Client: Which surface does this minibinder cover on its target, a Streptomyces acyl carrier protein?

Target: MNAAEVVNTLLVQRFGVAPADITHETPLRTLRLDSLALEELRVLIEERLDIDLDEVSLTPRNTVGQLVTAVDGNVPA

Starting binder: NYSGYTEEELKIRAQKVLDRIEELFSDEEKEIFSSEENKKIREFLKRFLVYGAKTGSPKYLRSFKRAAKIFSERYGKPRMKDIMVREAEKLLQ

Here is the predicted structure of the unmutated complex.
Amino acid sequence: MNAAEVVNTLLVQRFGVAPADITHETPLRTLRLDSLALEELRVLIEERLDIDLDEVSLTPRNTVGQLVTAVDGNVPA
Amino acid sequence: NYSGYTEEELKIRAQKVLDRIEELFSDEEKEIFSSEENKKIREFLKRFLVYGAKTGSPKYLRSFKRAAKIFSERYGKPRMKDIMVREAEKLLQ
Repeated sequence: MNAAEVVNTLLVQRFGVAPADITHETPLRTLRLDSLALEELRVLIEERLDIDLDEVSLTPRNTVGQLVTAVDGNVPA
Repeated sequence: NYSGYTEEELKIRAQKVLDRIEELFSDEEKEIFSSEENKKIREFLKRFLVYGAKTGSPKYLRSFKRAAKIFSERYGKPRMKDIMVREAEKLLQ
């Protein structure tokens, strides 16, 4: 399961984000994700992919595309 | 070691940690922490404790620490973070 698929699934299923609102340019803050919600999202991604995102900076100003890229960069090849 | 504990038992233990944290807070800190506007943060913190105890994964303590830091900085109350982290470590370490 790839990074984009996991992130998209979690945003839709756990955070109630409409799929039509998700593009790689979409800022996380426009999806109602504040800093605390992003810490929950981080943990859920780490659990689904069995990866460590401790060094990833994740803020509401980041876009969905930036999040996916950061997650993908931490998935073992 | 929490292997063999049910999720319900872990929820009770996690709630005891949150209750202890609140007990250690000043009256002002309690008012902030127990407010209705912070109900979701209390739910997130509890989930981190339950999953941390359930799995043994250090990810959940790290997430707890980040959430505690963000929360305490939001209210300008650094002592709240110190108490929250110390009590969480008693359960998860």

Consultant: Its third and fourth helices cover a target helix and the adjoining loop. There the target's hydrophobic Leu36 and Val43 lie among acidic residues, including Glu39, Glu40, Glu46, Glu47, Asp52 and Asp54. Every structure, gain, loss and neutral effect here is computed, not measured. Each mutant is compared with the template, the best design so far.

Client: Binder Arg66, on helix 4, forms salt bridges with target Glu39 and Asp54 and hydrogen-bonds to the Asp54 backbone. Sum up the binding consequence of R66H.

Consultant: A predicted decline. The mutant cannot be placed reliably on the target. Histidine, shorter and mostly neutral, probably cannot span the two carboxylates.

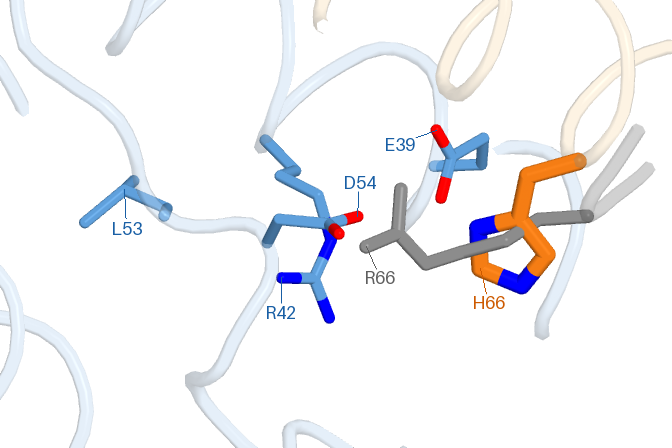
R66H, with the old side chain gray, the new one orange, and target Glu39, Arg42, Leu53 and Asp54 blue. Each close-up shows one of several predicted models, with close polar atoms joined by dashes; the text follows the consensus of the predictions, so the two can differ.

Client: Binder Ser63, on helix 4, grazes target Glu39 and Val43. Does S63A bind more tightly or more loosely?

Consultant: More tightly, by prediction. Alanine packs against target Val43, whose nonpolar surface probably suits a methyl group better than a hydroxyl. S63A joins the template.

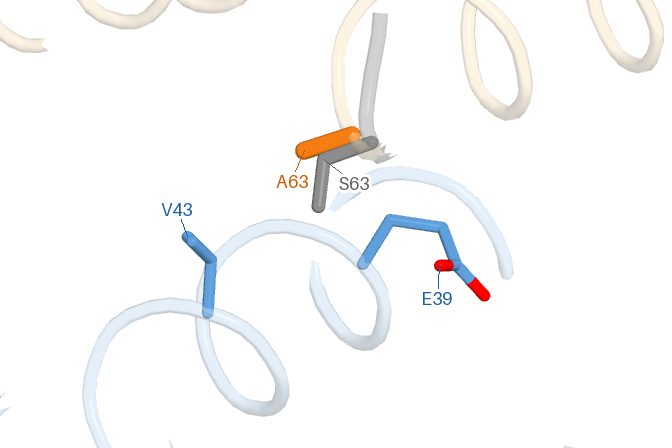
S63A beside target Glu39 and Val43.

Client: In this template, binder Arg66 still bridges target Glu39 and Asp54. Does R66H favour or disfavour binding here?

Consultant: It strongly disfavours predicted binding. Again no dependable arrangement emerges, suggesting that arginine's reach and charge help anchor the binder, despite target Arg42 nearby.

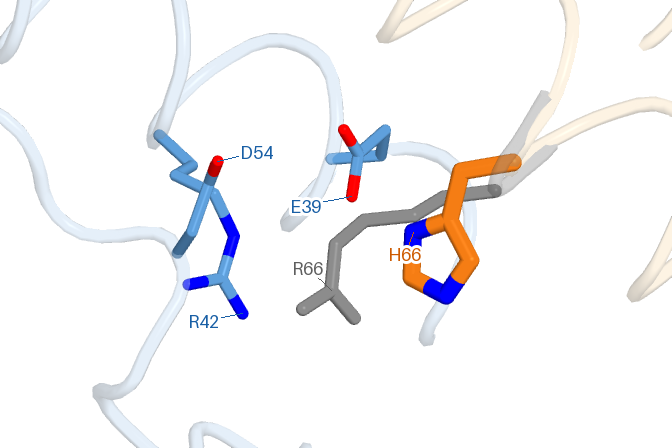
R66H with target Glu39, Arg42 and Asp54.

Client: Binder Phe48, on helix 3, rests against target Glu40. What is the verdict on F48L?

Consultant: A large predicted improvement. Leucine sits on target Val43, which binder Tyr60 releases. Binder Phe44 trades target Leu36 for Glu39 and Val43, and binder Arg47 switches its salt bridge from target Glu40 to Glu47. Removing the bulky ring may let the helices settle together. F48L is carried forward.

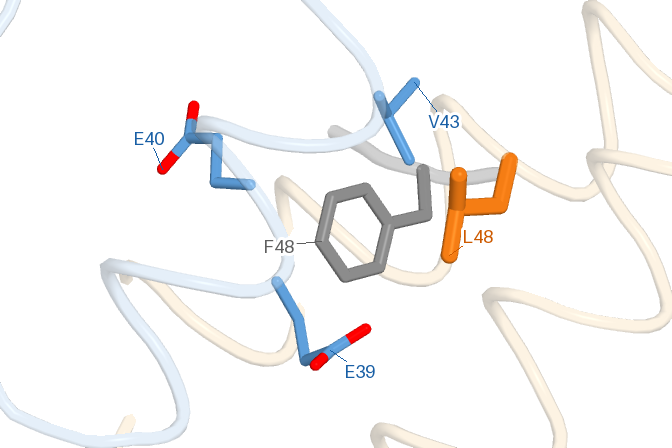
F48L with target Glu39, Glu40 and Val43.

Client: Binder Ile70, on helix 4, touches target Ser35, Leu36 and Glu39. Is I70K tighter or looser?

Consultant: Looser, as modelled. Lysine keeps the first two contacts but loses Glu39, despite their opposite charges. A compact, branched hydrophobic residue may fit better beside target Leu36.

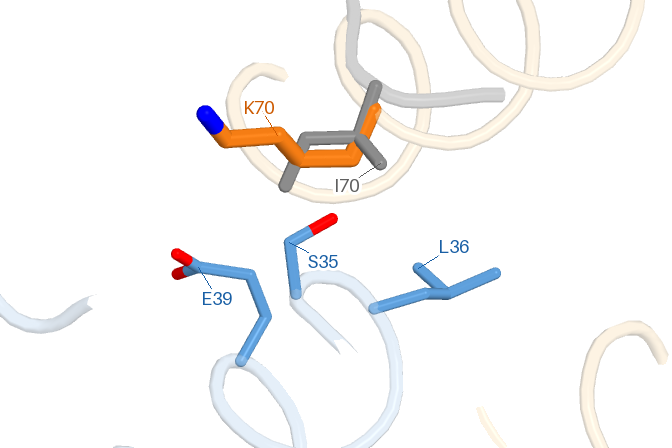
I70K with target Ser35, Leu36 and Glu39.

Client: On binder helix 4, Lys59 touches target Glu46, Tyr60 hydrogen-bonds to target Glu47, and Arg62 pairs with target Asp52 and Asp54. Do K59Q, Y60E and R62A together favour binding?

Consultant: They are predicted to disfavour it strongly. Glutamine hydrogen-bonds to target Asp52, but glutamate finds no stable partner and alanine only brushes Asp54. Removing two positive charges and adding a negative one probably suits this acidic surface poorly, though no single swap can be blamed.

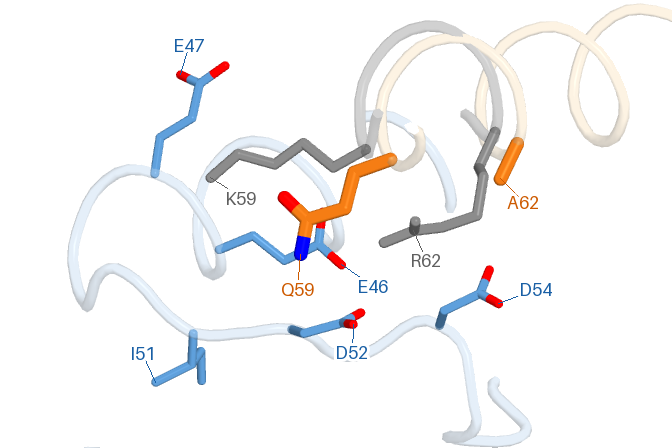
K59Q and R62A with target Glu46, Asp52 and Asp54.

Client: Back to binder Ile70, against target Ser35, Leu36 and Glu39. Sum up I70M.

Consultant: A large computed decline. Methionine touches the same three residues, while binder Tyr60 loses its packing against target Glu47. Those contacts hardly explain so large a drop; isoleucine's branched shape may matter.

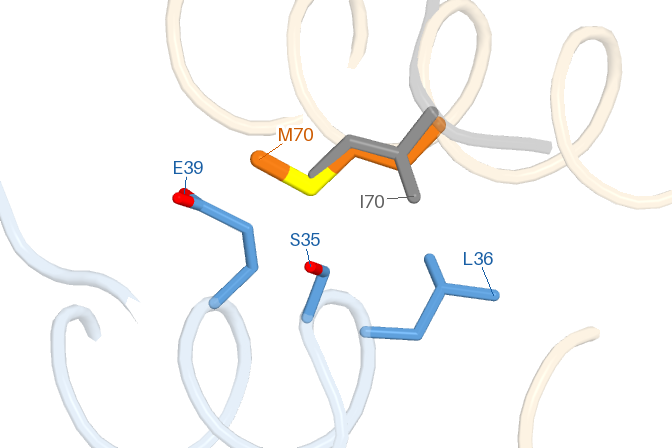
I70M with target Ser35, Leu36 and Glu39.

Client: Binder Ile41 on helix 3 and Arg74 on helix 4 both touch target Leu36. Arg74 also pairs with target Asp34, and binder Tyr60 bonds to target Glu47. Do I41W, Y60H and R74F tighten or loosen binding?

Consultant: They loosen it greatly, by prediction. Tryptophan and histidine keep their predecessors' contacts, but phenylalanine holds neither Asp34 nor Leu36. Binder Phe44 leaves target Glu39 and Val43, though binder Lys59 gains a salt bridge to target Asp50. The lost arginine may contribute, but its effect is not isolated.

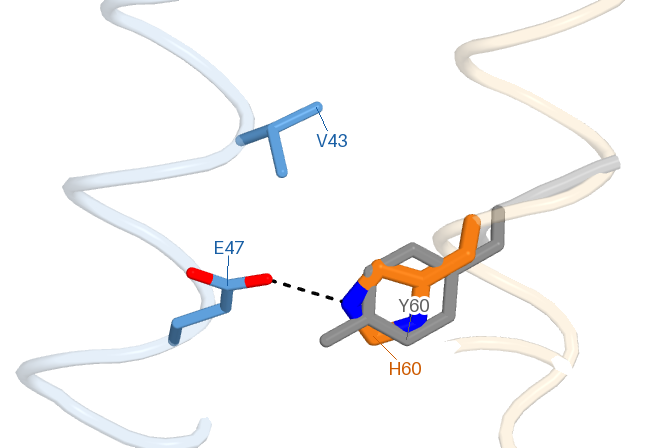
Y60H with target Val43 and Glu47.

Client: Binder Phe44, on helix 3, lies across target Glu39, Glu40 and Val43. Binder Tyr60 holds target Glu47, and binder Arg62 holds Asp52 and Asp54. Do F44K, Y60R and R62Y favour binding?

Consultant: They strongly disfavour modelled binding. Lysine only skims target Ala37 and Glu40, the new arginine has no lasting partner, and tyrosine touches Asp54 without either salt bridge. The binder shifts, bringing its Tyr51 onto target Val43 and Glu46. Positive charge apparently needs suitable placement, even on an acidic target.

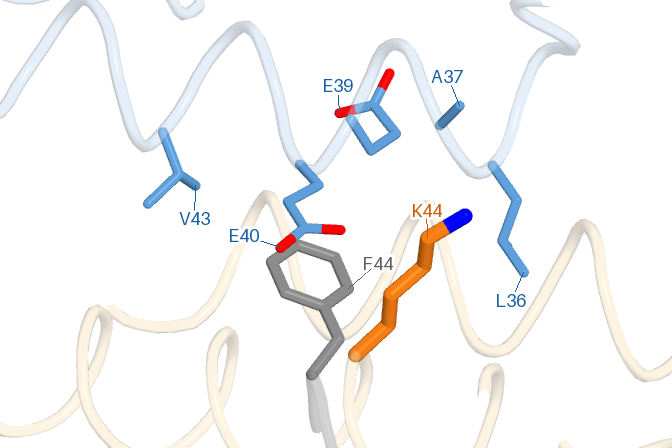
F44K with target Ala37, Glu39, Glu40 and Val43.

Client: Binder Ile41, Arg47 and Leu48 meet target Leu36, Glu47 and Val43, respectively. What is the verdict on I41F, R47E and L48F?

Consultant: A steep predicted decline. Both phenylalanines make contact, but the binder's new glutamate loses the salt bridge and sits near target Glu40. Charge repulsion and the reversal of F48L are both plausible causes.

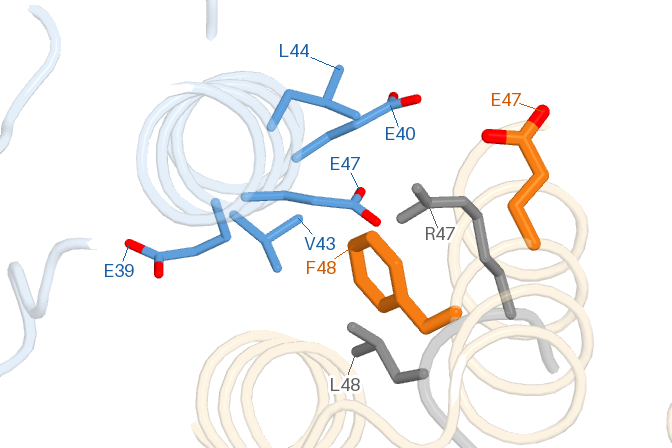
R47E and L48F with target Glu40, Val43 and Glu47.

Client: On binder helix 3, Arg47 pairs with target Glu47 and Tyr51 grazes it, while binder Lys59 leans on target Glu46. Do R47Y, Y51K and K59R tighten or loosen binding?

Consultant: They are expected to tighten it. Binder Tyr47 packs against and hydrogen-bonds to target Glu47, which Lys51 only brushes. Binder Arg59 forms salt bridges with target Glu46 and Asp50 and hydrogen bonds to the backbone of Glu46 and Ile51. Binder Tyr60 also regains target Val43. Arginine's several hydrogen-bond donors may explain the gain, but the swaps come together, and all three enter the template.

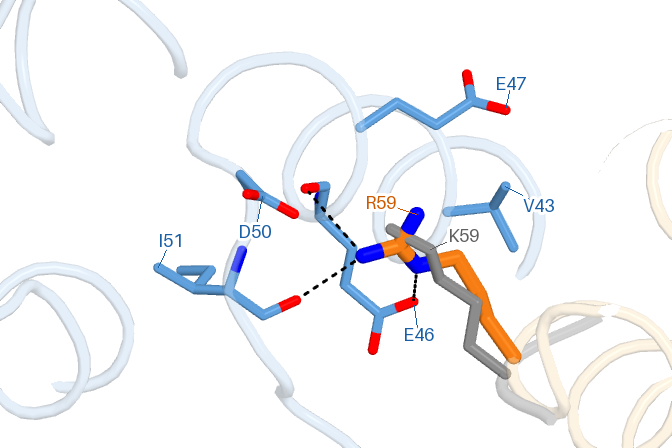
K59R with target Glu46, Asp50 and Ile51.

Client: Binder Phe44 now rests on target Glu39 and Glu40. Does F44R favour or disfavour binding?

Consultant: It disfavours predicted binding. Arginine gains a salt bridge to Glu40 but leaves Glu39, and binder Arg59 loses its bonds to target Glu46 and Ile51. The ring's broad face probably seats the binder better than an extra charge pair does.

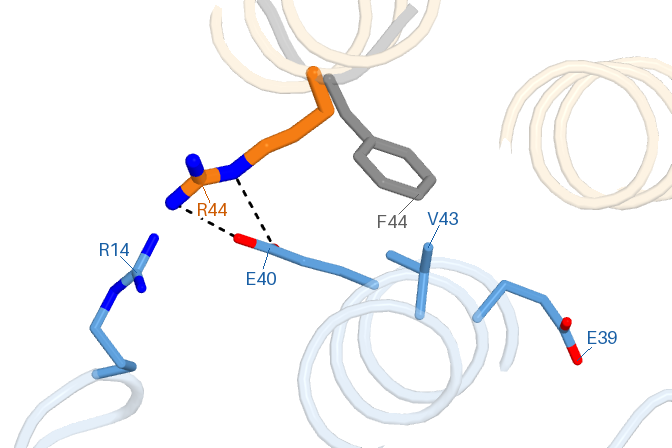
F44R with target Arg14, Glu39, Glu40 and Val43.

Client: Binder Phe44 covers those same glutamates, while binder Lys51 and Ala63 lightly touch target Glu47 and Val43, respectively. Sum up F44A, K51I and A63F.

Consultant: A large predicted decline. No trustworthy placement remains, so contacts cannot explain it. A gap at binder position 44 and crowding at 63 are both possible.

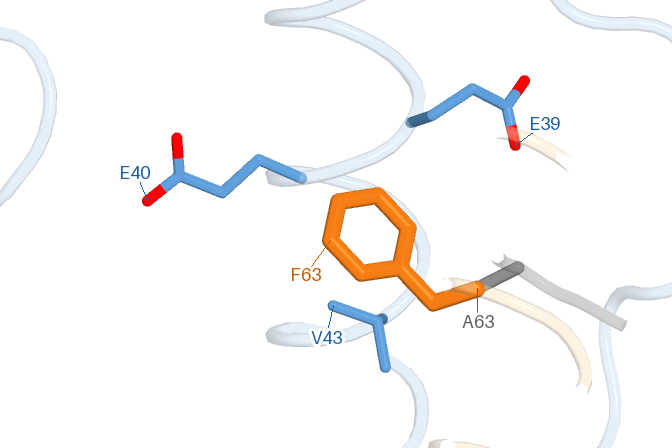
A63F with target Glu39, Glu40 and Val43.

Client: Binder Phe44 meets target Glu39 and Glu40, Tyr47 meets target Glu47, and Arg62 meets target Asp52 and Asp54. Is the F44L, Y47V, R62L mutant tighter or looser?

Consultant: Far looser, as computed. Binder Leu44 keeps only Glu40, Val47 has no steady partner, and Leu62 scarcely reaches Asp54. Binder Lys51 picks up target Glu47, but the shorter, nonpolar replacements probably surrender too much packing and polar bonding between them.

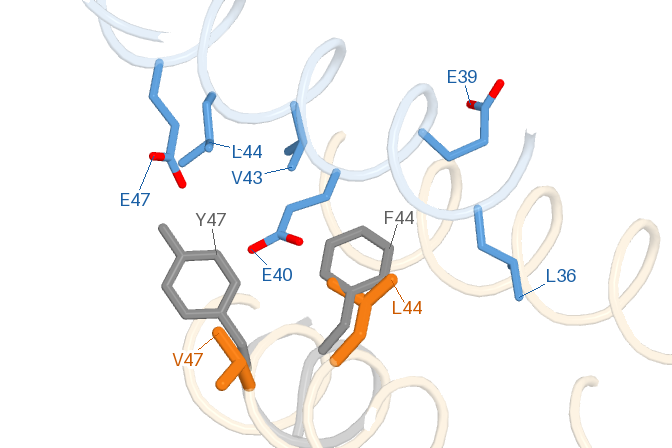
F44L and Y47V with target Glu39, Glu40 and Glu47.

Client: Binder Asp19, on helix 1, has no regular contact with the target. What is the consequence of D19E?

Consultant: Essentially none is predicted. Glutamate likewise makes no lasting contact and keeps the charge, so the interface probably notices little. The template keeps Asp19.

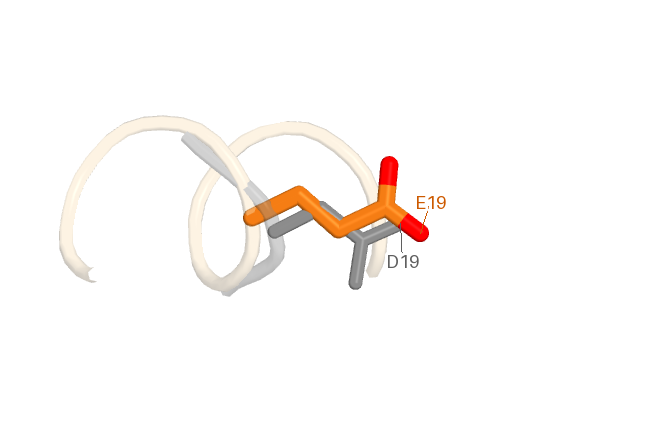
D19E, with no target residue near enough to draw.

Client: Binder Tyr47 lies against target Glu47 and hydrogen-bonds to it. Does Y47K bind more tightly or more loosely?

Consultant: Neither; it is expected to bind about as well. The new lysine has no stable contact, but binder Lys51 forms a salt bridge with target Glu47, which may compensate. Tyr47 stays in the template.

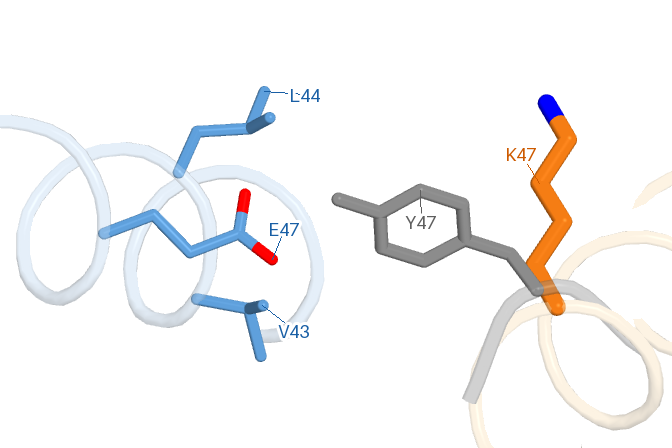
Y47K with target Val43, Leu44 and Glu47.

Client: Binder Arg59 bridges target Glu46 and Asp50 and bonds to the target backbone. Does R59E favour or disfavour binding?

Consultant: It disfavours modelled binding. Those bonds vanish, the glutamate lies near target Asp52, and binder Tyr60 leaves target Val43. Replacing attraction with repulsion beside this acidic loop is the likely cost.

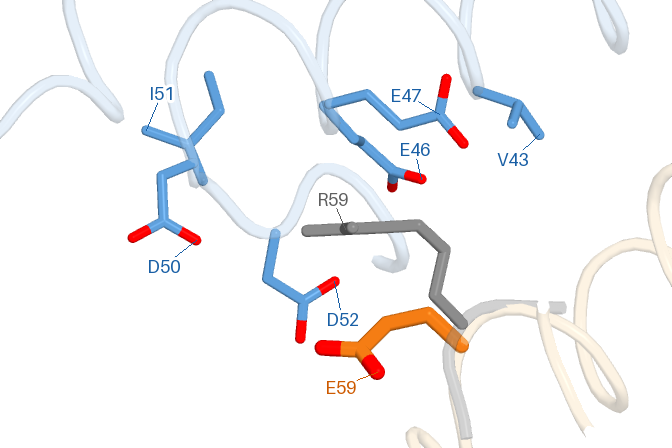
R59E with target Glu46, Asp50, Ile51 and Asp52.

Client: Binder Leu48 sits against target Val43. Sum up L48V.

Consultant: No appreciable predicted change. Valine makes no steady contact, which suggests that F48L helps more by removing bulk than by touching Val43. The template keeps leucine.

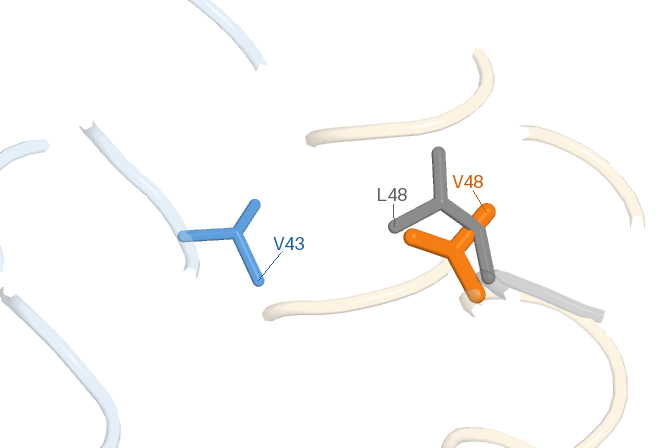
L48V beside target Val43.

Client: Which design comes out best overall?

Consultant: The template carrying S63A, F48L, R47Y, Y51K and K59R, which is predicted to bind far better than the start.

Its sequence: NYSGYTEEELKIRAQKVLDRIEELFSDEEKEIFSSEENKKIREFLKYLLVKGAKTGSPRYLRAFKRAAKIFSERYGKPRMKDIMVREAEKLLQ

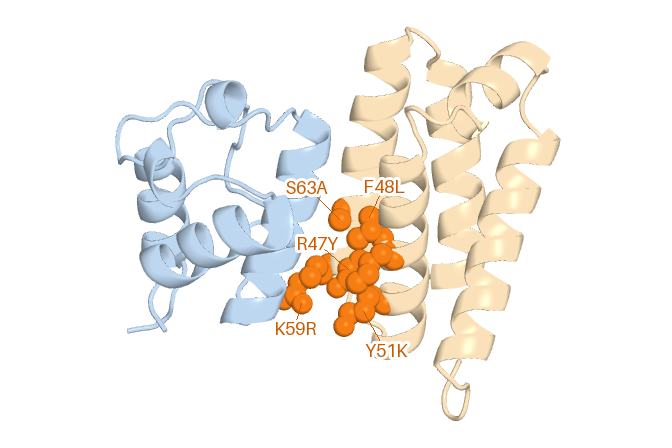
The whole final complex, with the target pale blue, the binder pale orange, and side chains differing from the start as orange spheres.

Client: What does this target want from a binder?

Consultant: The predictions favour long, positive side chains along binder helix 4: Arg59 for target Glu46 and Asp50, and Arg66 for target Glu39 and Asp54. Binder Arg62 and Arg74 add salt bridges, Tyr60 bonds to target Glu47, and Ile41 covers target Leu36, though these four are only changed alongside other swaps.

For packing, they favour an aromatic ring at binder position 44, branched isoleucine at 70, small alanine at 63, and leucine or valine at 48. Target Glu47 appears equally well served by a hydrogen bond from binder Tyr47 or a salt bridge from binder Lys51.

They argue against acidic residues facing the target's carboxylates, histidine at binder position 66, a bulky ring at 48, methionine at 70, and trading the packing at 44 or 70 for extra positive charge.